# A nanobody against an inositol monophosphatase

The nanobody covers a mostly helical face of inositol monophosphatase from Oceanospirillales, along with two neighbouring loops. Small and aliphatic side chains lie in the middle of this surface, with polar and charged ones around them. All structures and binding outcomes described here come from computation, not measurement.

Target sequence: MQPLVNLALRAARNAGQDLVRSLDRFDPYQSSDQEKSKFVADCAIGLEKSIIFELKNACPEDSYQGRETGFHSPAEGTPRNQWQICVIDDLVNFRVGLPDFAIIVSYIVNGKTEHTVVINPMNGDEFSASRGRGAQLNNRRLRCGQLREINQALIGFKTPNHTEGERAFENRQKITSLISQANDVRALGSSVLMMAYTAADRLHGAMLCDMDEFSLNAGSLIAHEAGCLTANLTGQPLIKAPADILVANPRLLKELIQKV

Starting nanobody: EVQLQASGGGLVQAGGSLRLSCAASRSLSSFFTMGWYRQAPGKQRELVASISSSGYTNYPDSVKGRFAISRDNAENTVYLQMNSLKPEDTAVYYCNTVTFRGQQFWGQGTQVTVSS

Predicted starting complex, target first:
Amino acid sequence: MQPLVNLALRAARNAGQDLVRSLDRFDPYQSSDQEKSKFVADCAIGLEKSIIFELKNACPEDSYQGRETGFHSPAEGTPRNQWQICVIDDLVNFRVGLPDFAIIVSYIVNGKTEHTVVINPMNGDEFSASRGRGAQLNNRRLRCGQLREINQALIGFKTPNHTEGERAFENRQKITSLISQANDVRALGSSVLMMAYTAADRLHGAMLCDMDEFSLNAGSLIAHEAGCLTANLTGQPLIKAPADILVANPRLLKELIQKV
Amino acid sequence: EVQLQASGGGLVQAGGSLRLSCAASRSLSSFFTMGWYRQAPGKQRELVASISSSGYTNYPDSVKGRFAISRDNAENTVYLQMNSLKPEDTAVYYCNTVTFRGQQFWGQGTQVTVSS
Repeated sequence: MQPLVNLALRAARNAGQDLVRSLDRFDPYQSSDQEKSKFVADCAIGLEKSIIFELKNACPEDSYQGRETGFHSPAEGTPRNQWQICVIDDLVNFRVGLPDFAIIVSYIVNGKTEHTVVINPMNGDEFSASRGRGAQLNNRRLRCGQLREINQALIGFKTPNHTEGERAFENRQKITSLISQANDVRALGSSVLMMAYTAADRLHGAMLCDMDEFSLNAGSLIAHEAGCLTANLTGQPLIKAPADILVANPRLLKELIQKV
Repeated sequence: EVQLQASGGGLVQAGGSLRLSCAASRSLSSFFTMGWYRQAPGKQRELVASISSSGYTNYPDSVKGRFAISRDNAENTVYLQMNSLKPEDTAVYYCNTVTFRGQQFWGQGTQVTVSS
């Protein structure tokens, strides 16, 4: 629904402006590790509450799921649909001062992502998508590319969260295989932004370990509405968070599944 | 690797109190969120309290007002104060930490048994 996307964009922009102002006033070179950790959490939690407050005023019958603040009951009645909010993806990039992170606001209807917005407040990228109505970056319709050859592709990746365990070991082996076969690779930090970049043909594909529900739902809608496909690392299309995923145009995705 | 050692469980009569402790092998500044979960036999593990690096706390309605999470950064320890205990609170309690990268670490459980 166009009105709900406009509402989500406004809420995300307002939070983004506040986040940039908070960063301008924070001096990481004069801060302890504890002060940095507190600053990151204050930003993520505080702005998540602000977004939810704004959305509740417009949509009092919906429920809200914040990555940091959890479940929020509707102000009125029984829950109809759900909003999902994440203020900072990736938290590590934000903490260390790398400007590649996003605010995510999604609307869920019957368990499926109906609308999403993903903005990077540091560079002005505003991605949005609606089920069956396409994906956009700012005012431009997104279409993924048609490149099919892994050896010509720029592929994003996100390493496993853990260094130990059979799954993490296997996934690192797949990342090594990817590095050896791709034209080039990028480890940018934010999984949702790497999915959006794939939708925008800034990356040709991505292999993303340990995606959470917020990033997966938002990134998948943007990617699918731009003509990309997703699969797990064994090539199956049904993906539930936490998830390891591949995203690319259909031809390149087939090659990634077969060769990686 | 992060090791978490949970302690303080035991047997208590309904209406009683217990305090759980979770000592971390790493500075608490390494974690975005710290928390306590519980699992009763045949049920899924559920959150009972969390605390962020900002001190923001979350509780489900089932324990709100009765349980309080806190931390001691100097001792790298997270606490759960459990008051007004009910038989329904009987479970194995696990401490948990989550890094800024999203890595989760779990302690060994400590049994809490509340007799009627």

Residues are numbered sequentially along each chain, not by an antibody scheme. CDR1 and CDR2 lie along the target's D33 to K49 stretch and reach its loop at E68 and T69. In CDR3, F100 rests against target S37, V40, L91 and R95, while R101 and Q103 meet the loop from T159 to H162. Each round modifies the parent sequence, meaning the best design so far.

## Round 1: S29D and Y56F

Together, these substitutions are predicted to weaken binding. In CDR1, D29 keeps the serine's contacts with target D33 and Q34 and its backbone hydrogen bond to S37. In CDR2, F56 still lies against target I45, K49 and T69. A new carboxylate beside D33 could be costly, as could losing the tyrosine hydroxyl, but the round cannot separate them.

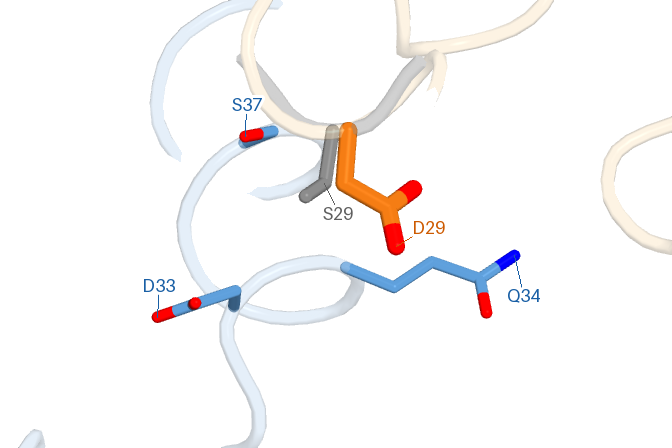
S29D beside target D33, Q34 and S37, with the old side chain gray, the new one orange and the target's residues blue. Each close-up shows one of several predicted models, with close polar atoms joined by dashes; a bond that most other predictions lack is treated as absent in the text.

## Round 2: Y56I

Y56I comes out behind in the prediction. Isoleucine trades the ring's contacts with target I45, K49 and T69 for one with D42. Binder S53 gains a hydrogen bond to the target's S37 backbone, but S54 and N73 lose their packing. A short, branched side chain apparently cannot span the surface the ring covers.

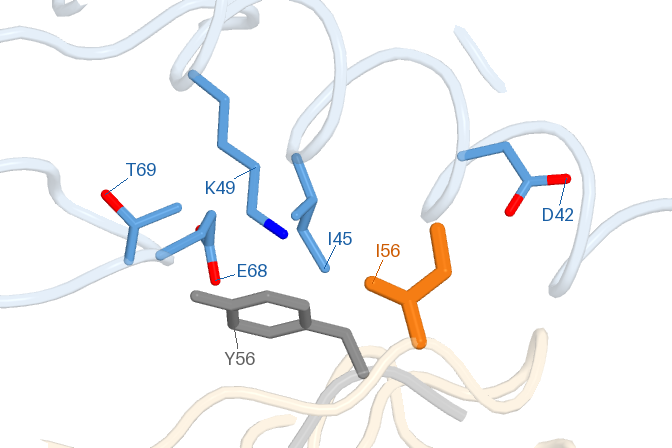
Y56I with target D42, I45, K49, E68 and T69.

## Round 3: F32V

This CDR1 substitution is expected to reduce affinity sharply. The phenylalanine sits among target V40, A41, E68 and L91, and with valine the nanobody can no longer be placed reliably. The smaller side chain probably leaves this largely hydrophobic patch unfilled.

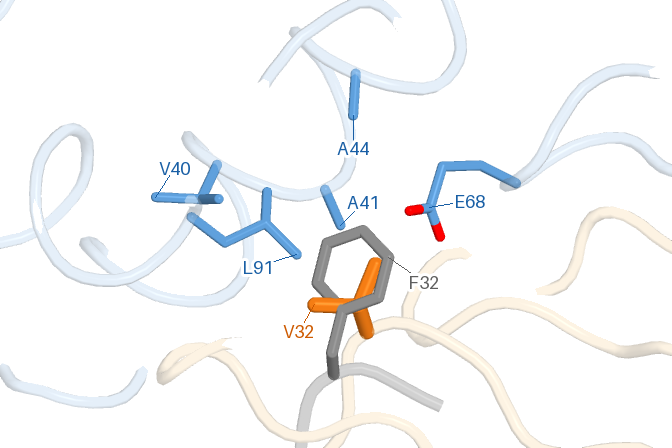
F32V among target V40, A41, A44, E68 and L91.

## Round 4: Q103L and Q104L

The CDR3 pair is predicted to be very harmful, and no dependable complex emerges. In the parent sequence, Q103 hydrogen-bonds to the target's N161 backbone and lies against N161 and H162, while Q104 only grazes H162. Leucine's side chain cannot hydrogen-bond, though either substitution could be responsible.

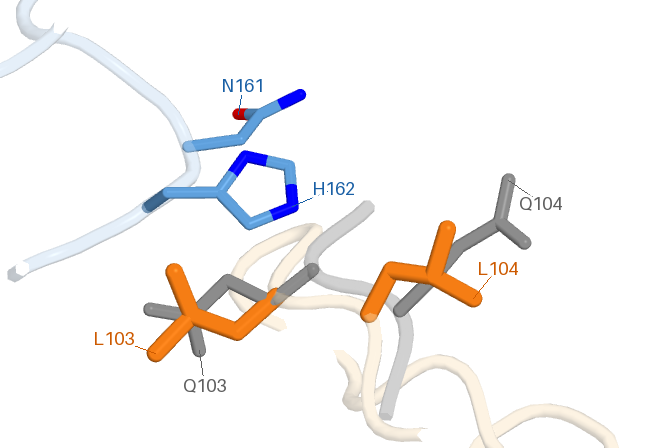
Q103L and Q104L near target N161 and H162.

## Round 5: S54F and F105R

This variant falls far behind in the prediction, with no settled binding mode. Binder S54 sits against target A41 and D42, where a ring may not fit. F105 only brushes target H162, but arginine there might disturb CDR3 itself. Neither explanation is tested alone.

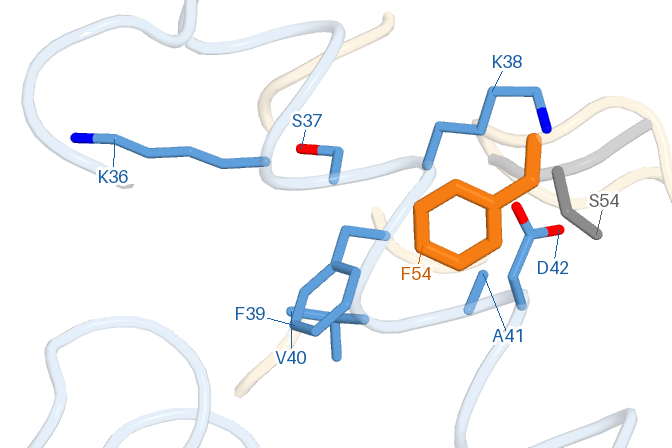
S54F laid onto the earlier design's pose, beside target K36 to D42.

## Round 6: S30R

S30R is predicted to strengthen binding and joins the parent sequence. Neither serine nor arginine at this CDR1 position touches the target consistently. Binder R101 gains a hydrogen bond to target N161, so the effect may be indirect, but the contacts do not establish a cause.

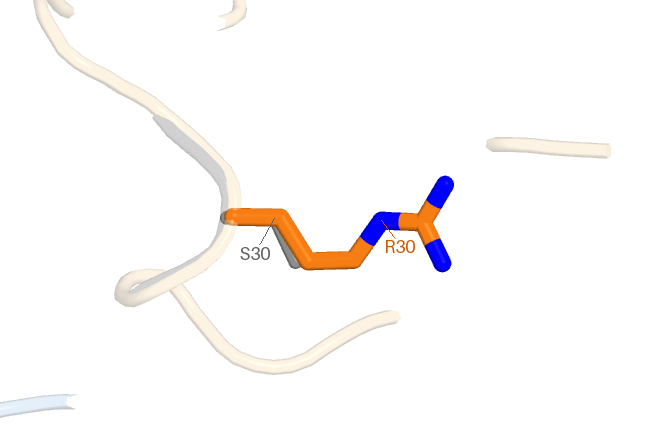
S30R, with no target residue close enough to be drawn.

## Round 7: R101K

Lysine here is predicted to weaken binding greatly. The arginine hydrogen-bonds to the backbone of target T159 and P160, and also to T159 and N161 themselves. Lysine preserves the charge, yet the binding mode becomes uncertain, suggesting that this loop needs the guanidinium's reach and spread of donors.

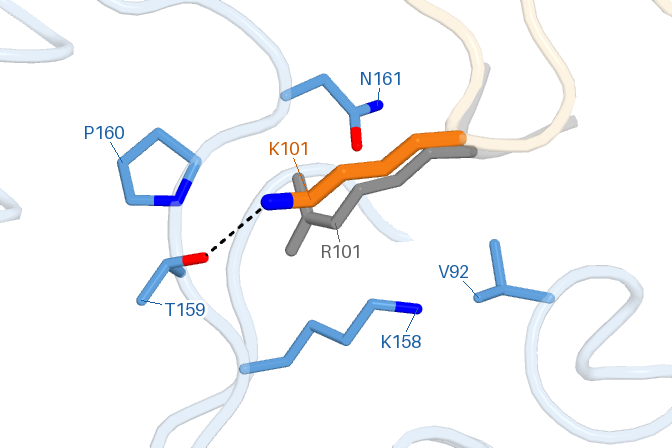
R101K beside target V92 and K158 to N161.

## Round 8: R101I

R101I also comes out far behind in the prediction, without a trustworthy placement. Isoleucine offers no side-chain donors to the target's T159 to N161 loop. Taken with the lysine result, this points to arginine's hydrogen-bonding geometry as the important feature.

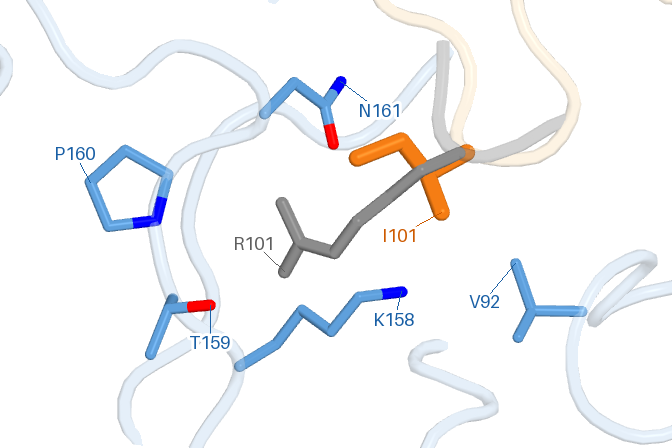
R101I beside target V92 and K158 to N161.

## Round 9: S29E

A large loss of affinity is expected from S29E, and the complex is no longer well defined. Glutamate brings bulk and negative charge to where serine nestles against target D33, Q34 and S37. Repulsion from D33 would also fit round 1, although aspartate was never tested alone.

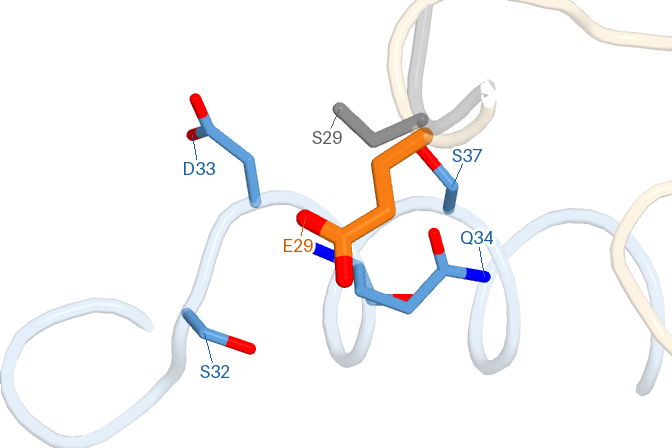
S29E laid onto the earlier design's pose, near target S32, D33, Q34 and S37.

## Round 10: L28F and S53F

These substitutions are predicted to be severely harmful, leaving the nanobody's position unresolved. Binder L28 hardly reaches target Q34, whereas S53 lies directly against target S37. Crowding at position 53 is plausible, but a change in CDR1 shape could contribute too.

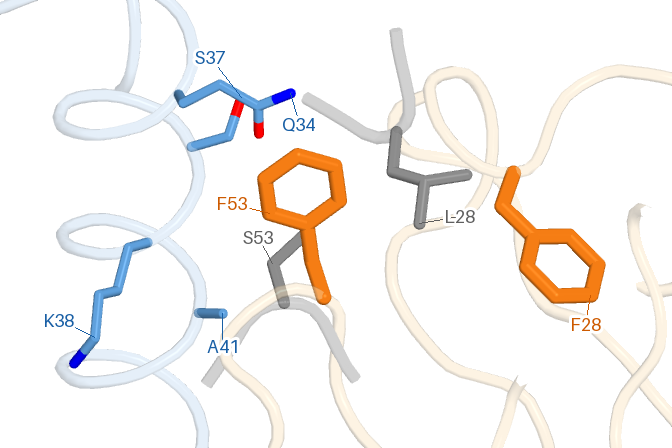
L28F and S53F near target Q34, S37, K38 and A41.

## Round 11: F32W and S54D

The prediction puts this pair far behind, with no reliable docking. Tryptophan may be too large for phenylalanine's place among target V40, A41, E68 and L91. Aspartate, meanwhile, replaces a serine that touches the acidic target D42. Either could account for the loss.

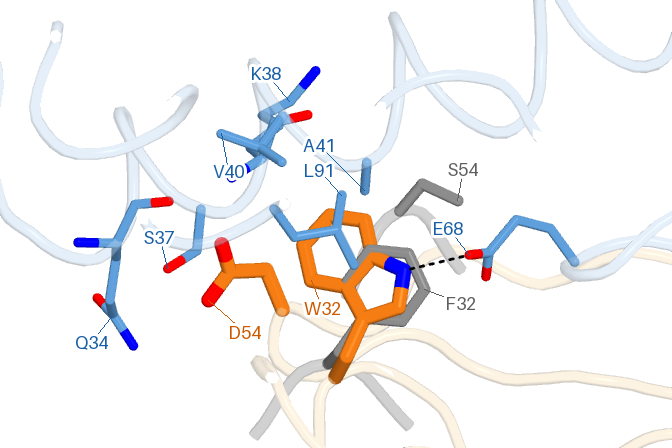
F32W and S54D with target Q34, S37, K38, V40, A41, E68 and L91.

## Round 12: Q104L

On its own, Q104L is predicted to weaken binding drastically, and again no convincing complex forms. The glutamine's glancing contact with target H162 does not explain this; it may instead support CDR3's conformation. Q104L could therefore account for round 4, leaving Q103's importance open.

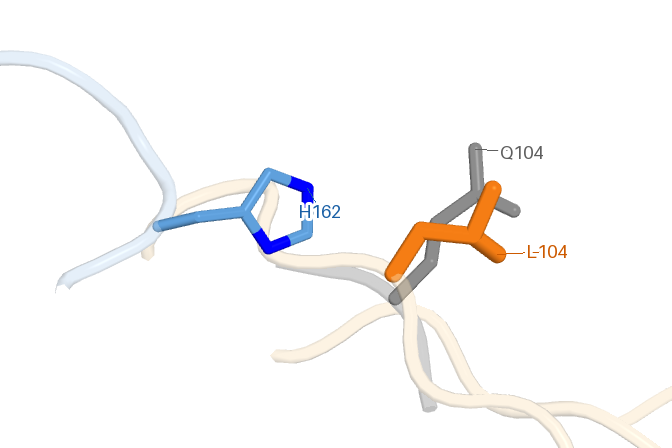
Q104L laid onto the earlier design's pose, near target H162.

## Round 13: S52F and N58K

This CDR2 pair is expected to enhance affinity, and both substitutions are carried forward. Where serine only skimmed target A41 and I45, F52 packs against I45 and E68. K58 keeps the asparagine's hydrogen bond to the target's E68 backbone and adds contact with T69. Elsewhere, binder S53 gains a hydrogen bond to the target's S37 backbone, while R101 loses its bond to N161. Better filling and a positive charge near E68 may both help, but the credit cannot be divided.

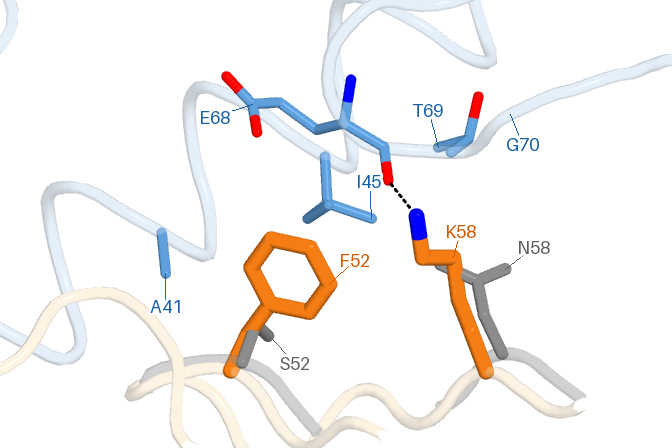
S52F and N58K with target A41, I45, E68, T69 and G70.

## Round 14: Y56H

Histidine at position 56 is predicted to be highly harmful, and the binding mode becomes doubtful. Its smaller, more polar ring presumably covers target I45, K49 and T69 less well than tyrosine does. As with isoleucine, the result suggests this surface prefers a larger aromatic side chain.

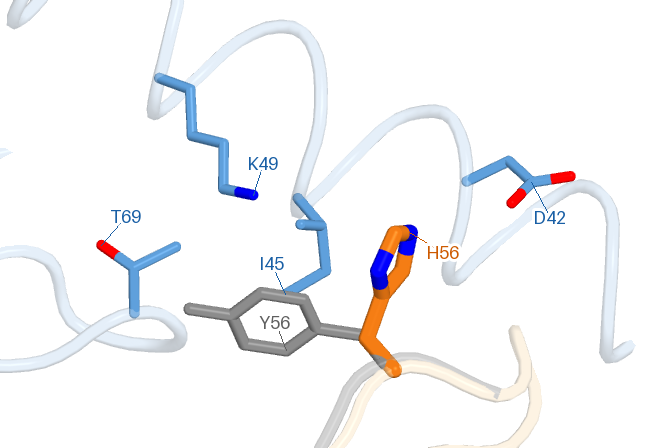
Y56H laid onto the earlier design's pose, near target D42, I45, K49 and T69.

## Round 15: F32Y

F32Y comes out ahead in the prediction and enters the parent sequence. Tyrosine retains the ring's packing against target A41, E68 and L91 and adds a hydrogen bond to E68. It seems to keep the filling that valine could not supply while giving the nearby acid a partner.

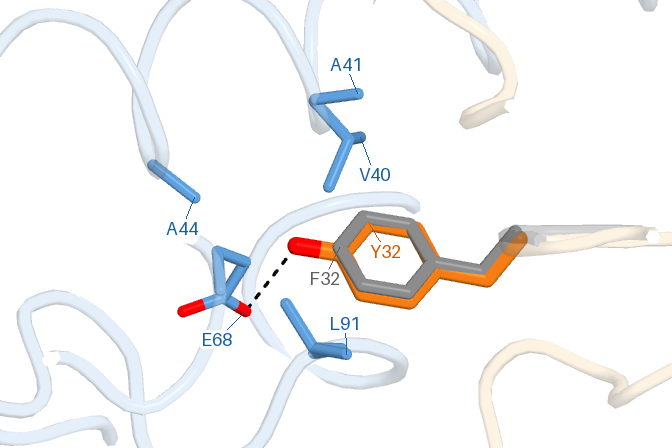
F32Y among target V40, A41, A44, E68 and L91.

## Round 16: S54V

S54V is expected to reduce affinity substantially and is not kept. Valine touches target A41 and D42 just as serine does, so the contacts leave the loss unexplained. Branching or the missing hydroxyl may be the problem, which would fit the paired results with phenylalanine and aspartate if this site needs something small, polar and neutral.

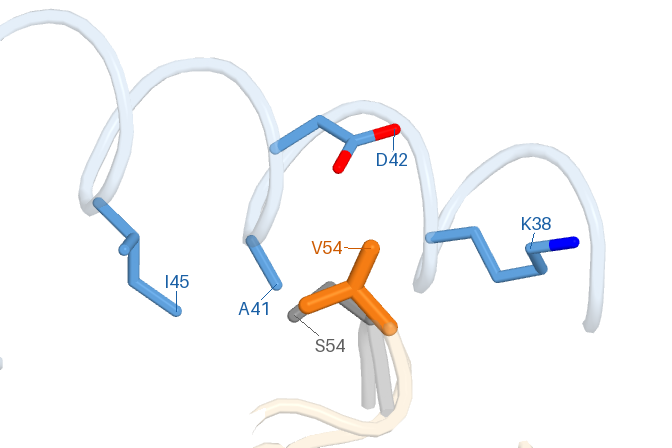
S54V beside target K38, A41, D42 and I45.

## What this target wants from a binder

The best design carries S30R, F32Y, S52F and N58K. It comes out far ahead of the start in the prediction, with a confidently modelled interface.

Final nanobody: EVQLQASGGGLVQAGGSLRLSCAASRSLSRFYTMGWYRQAPGKQRELVASIFSSGYTKYPDSVKGRFAISRDNAENTVYLQMNSLKPEDTAVYYCNTVTFRGQQFWGQGTQVTVSS

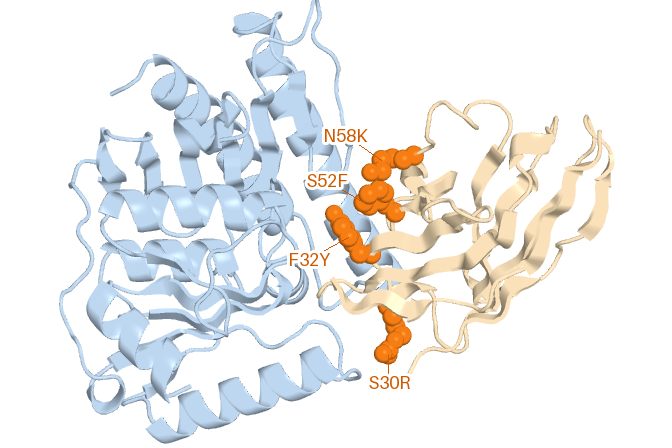
The final complex, with the target pale blue, the binder pale orange and side chains that differ from the start as orange spheres.

The predictions favor aromatic coverage of the helical face: binder Y32 against target A41 and L91 with a hydrogen bond to E68, and Y56 across I45, K49 and T69. Binder F52 and K58 are favored as a pair around target E68. In CDR3, the predictions call for R101 to bond with the target's T159 and P160, while F100 packs against V40 and L91 but was never varied. They also prefer binder R30 and Q104, for reasons the contacts do not reveal.

Where the nanobody lies close to the helical face, the predictions favor keeping serine at positions 29 and 54, and more tentatively 53. They argue against acidic side chains near target D33, smaller side chains at binder positions 32 and 56, and treating lysine as a stand-in for R101.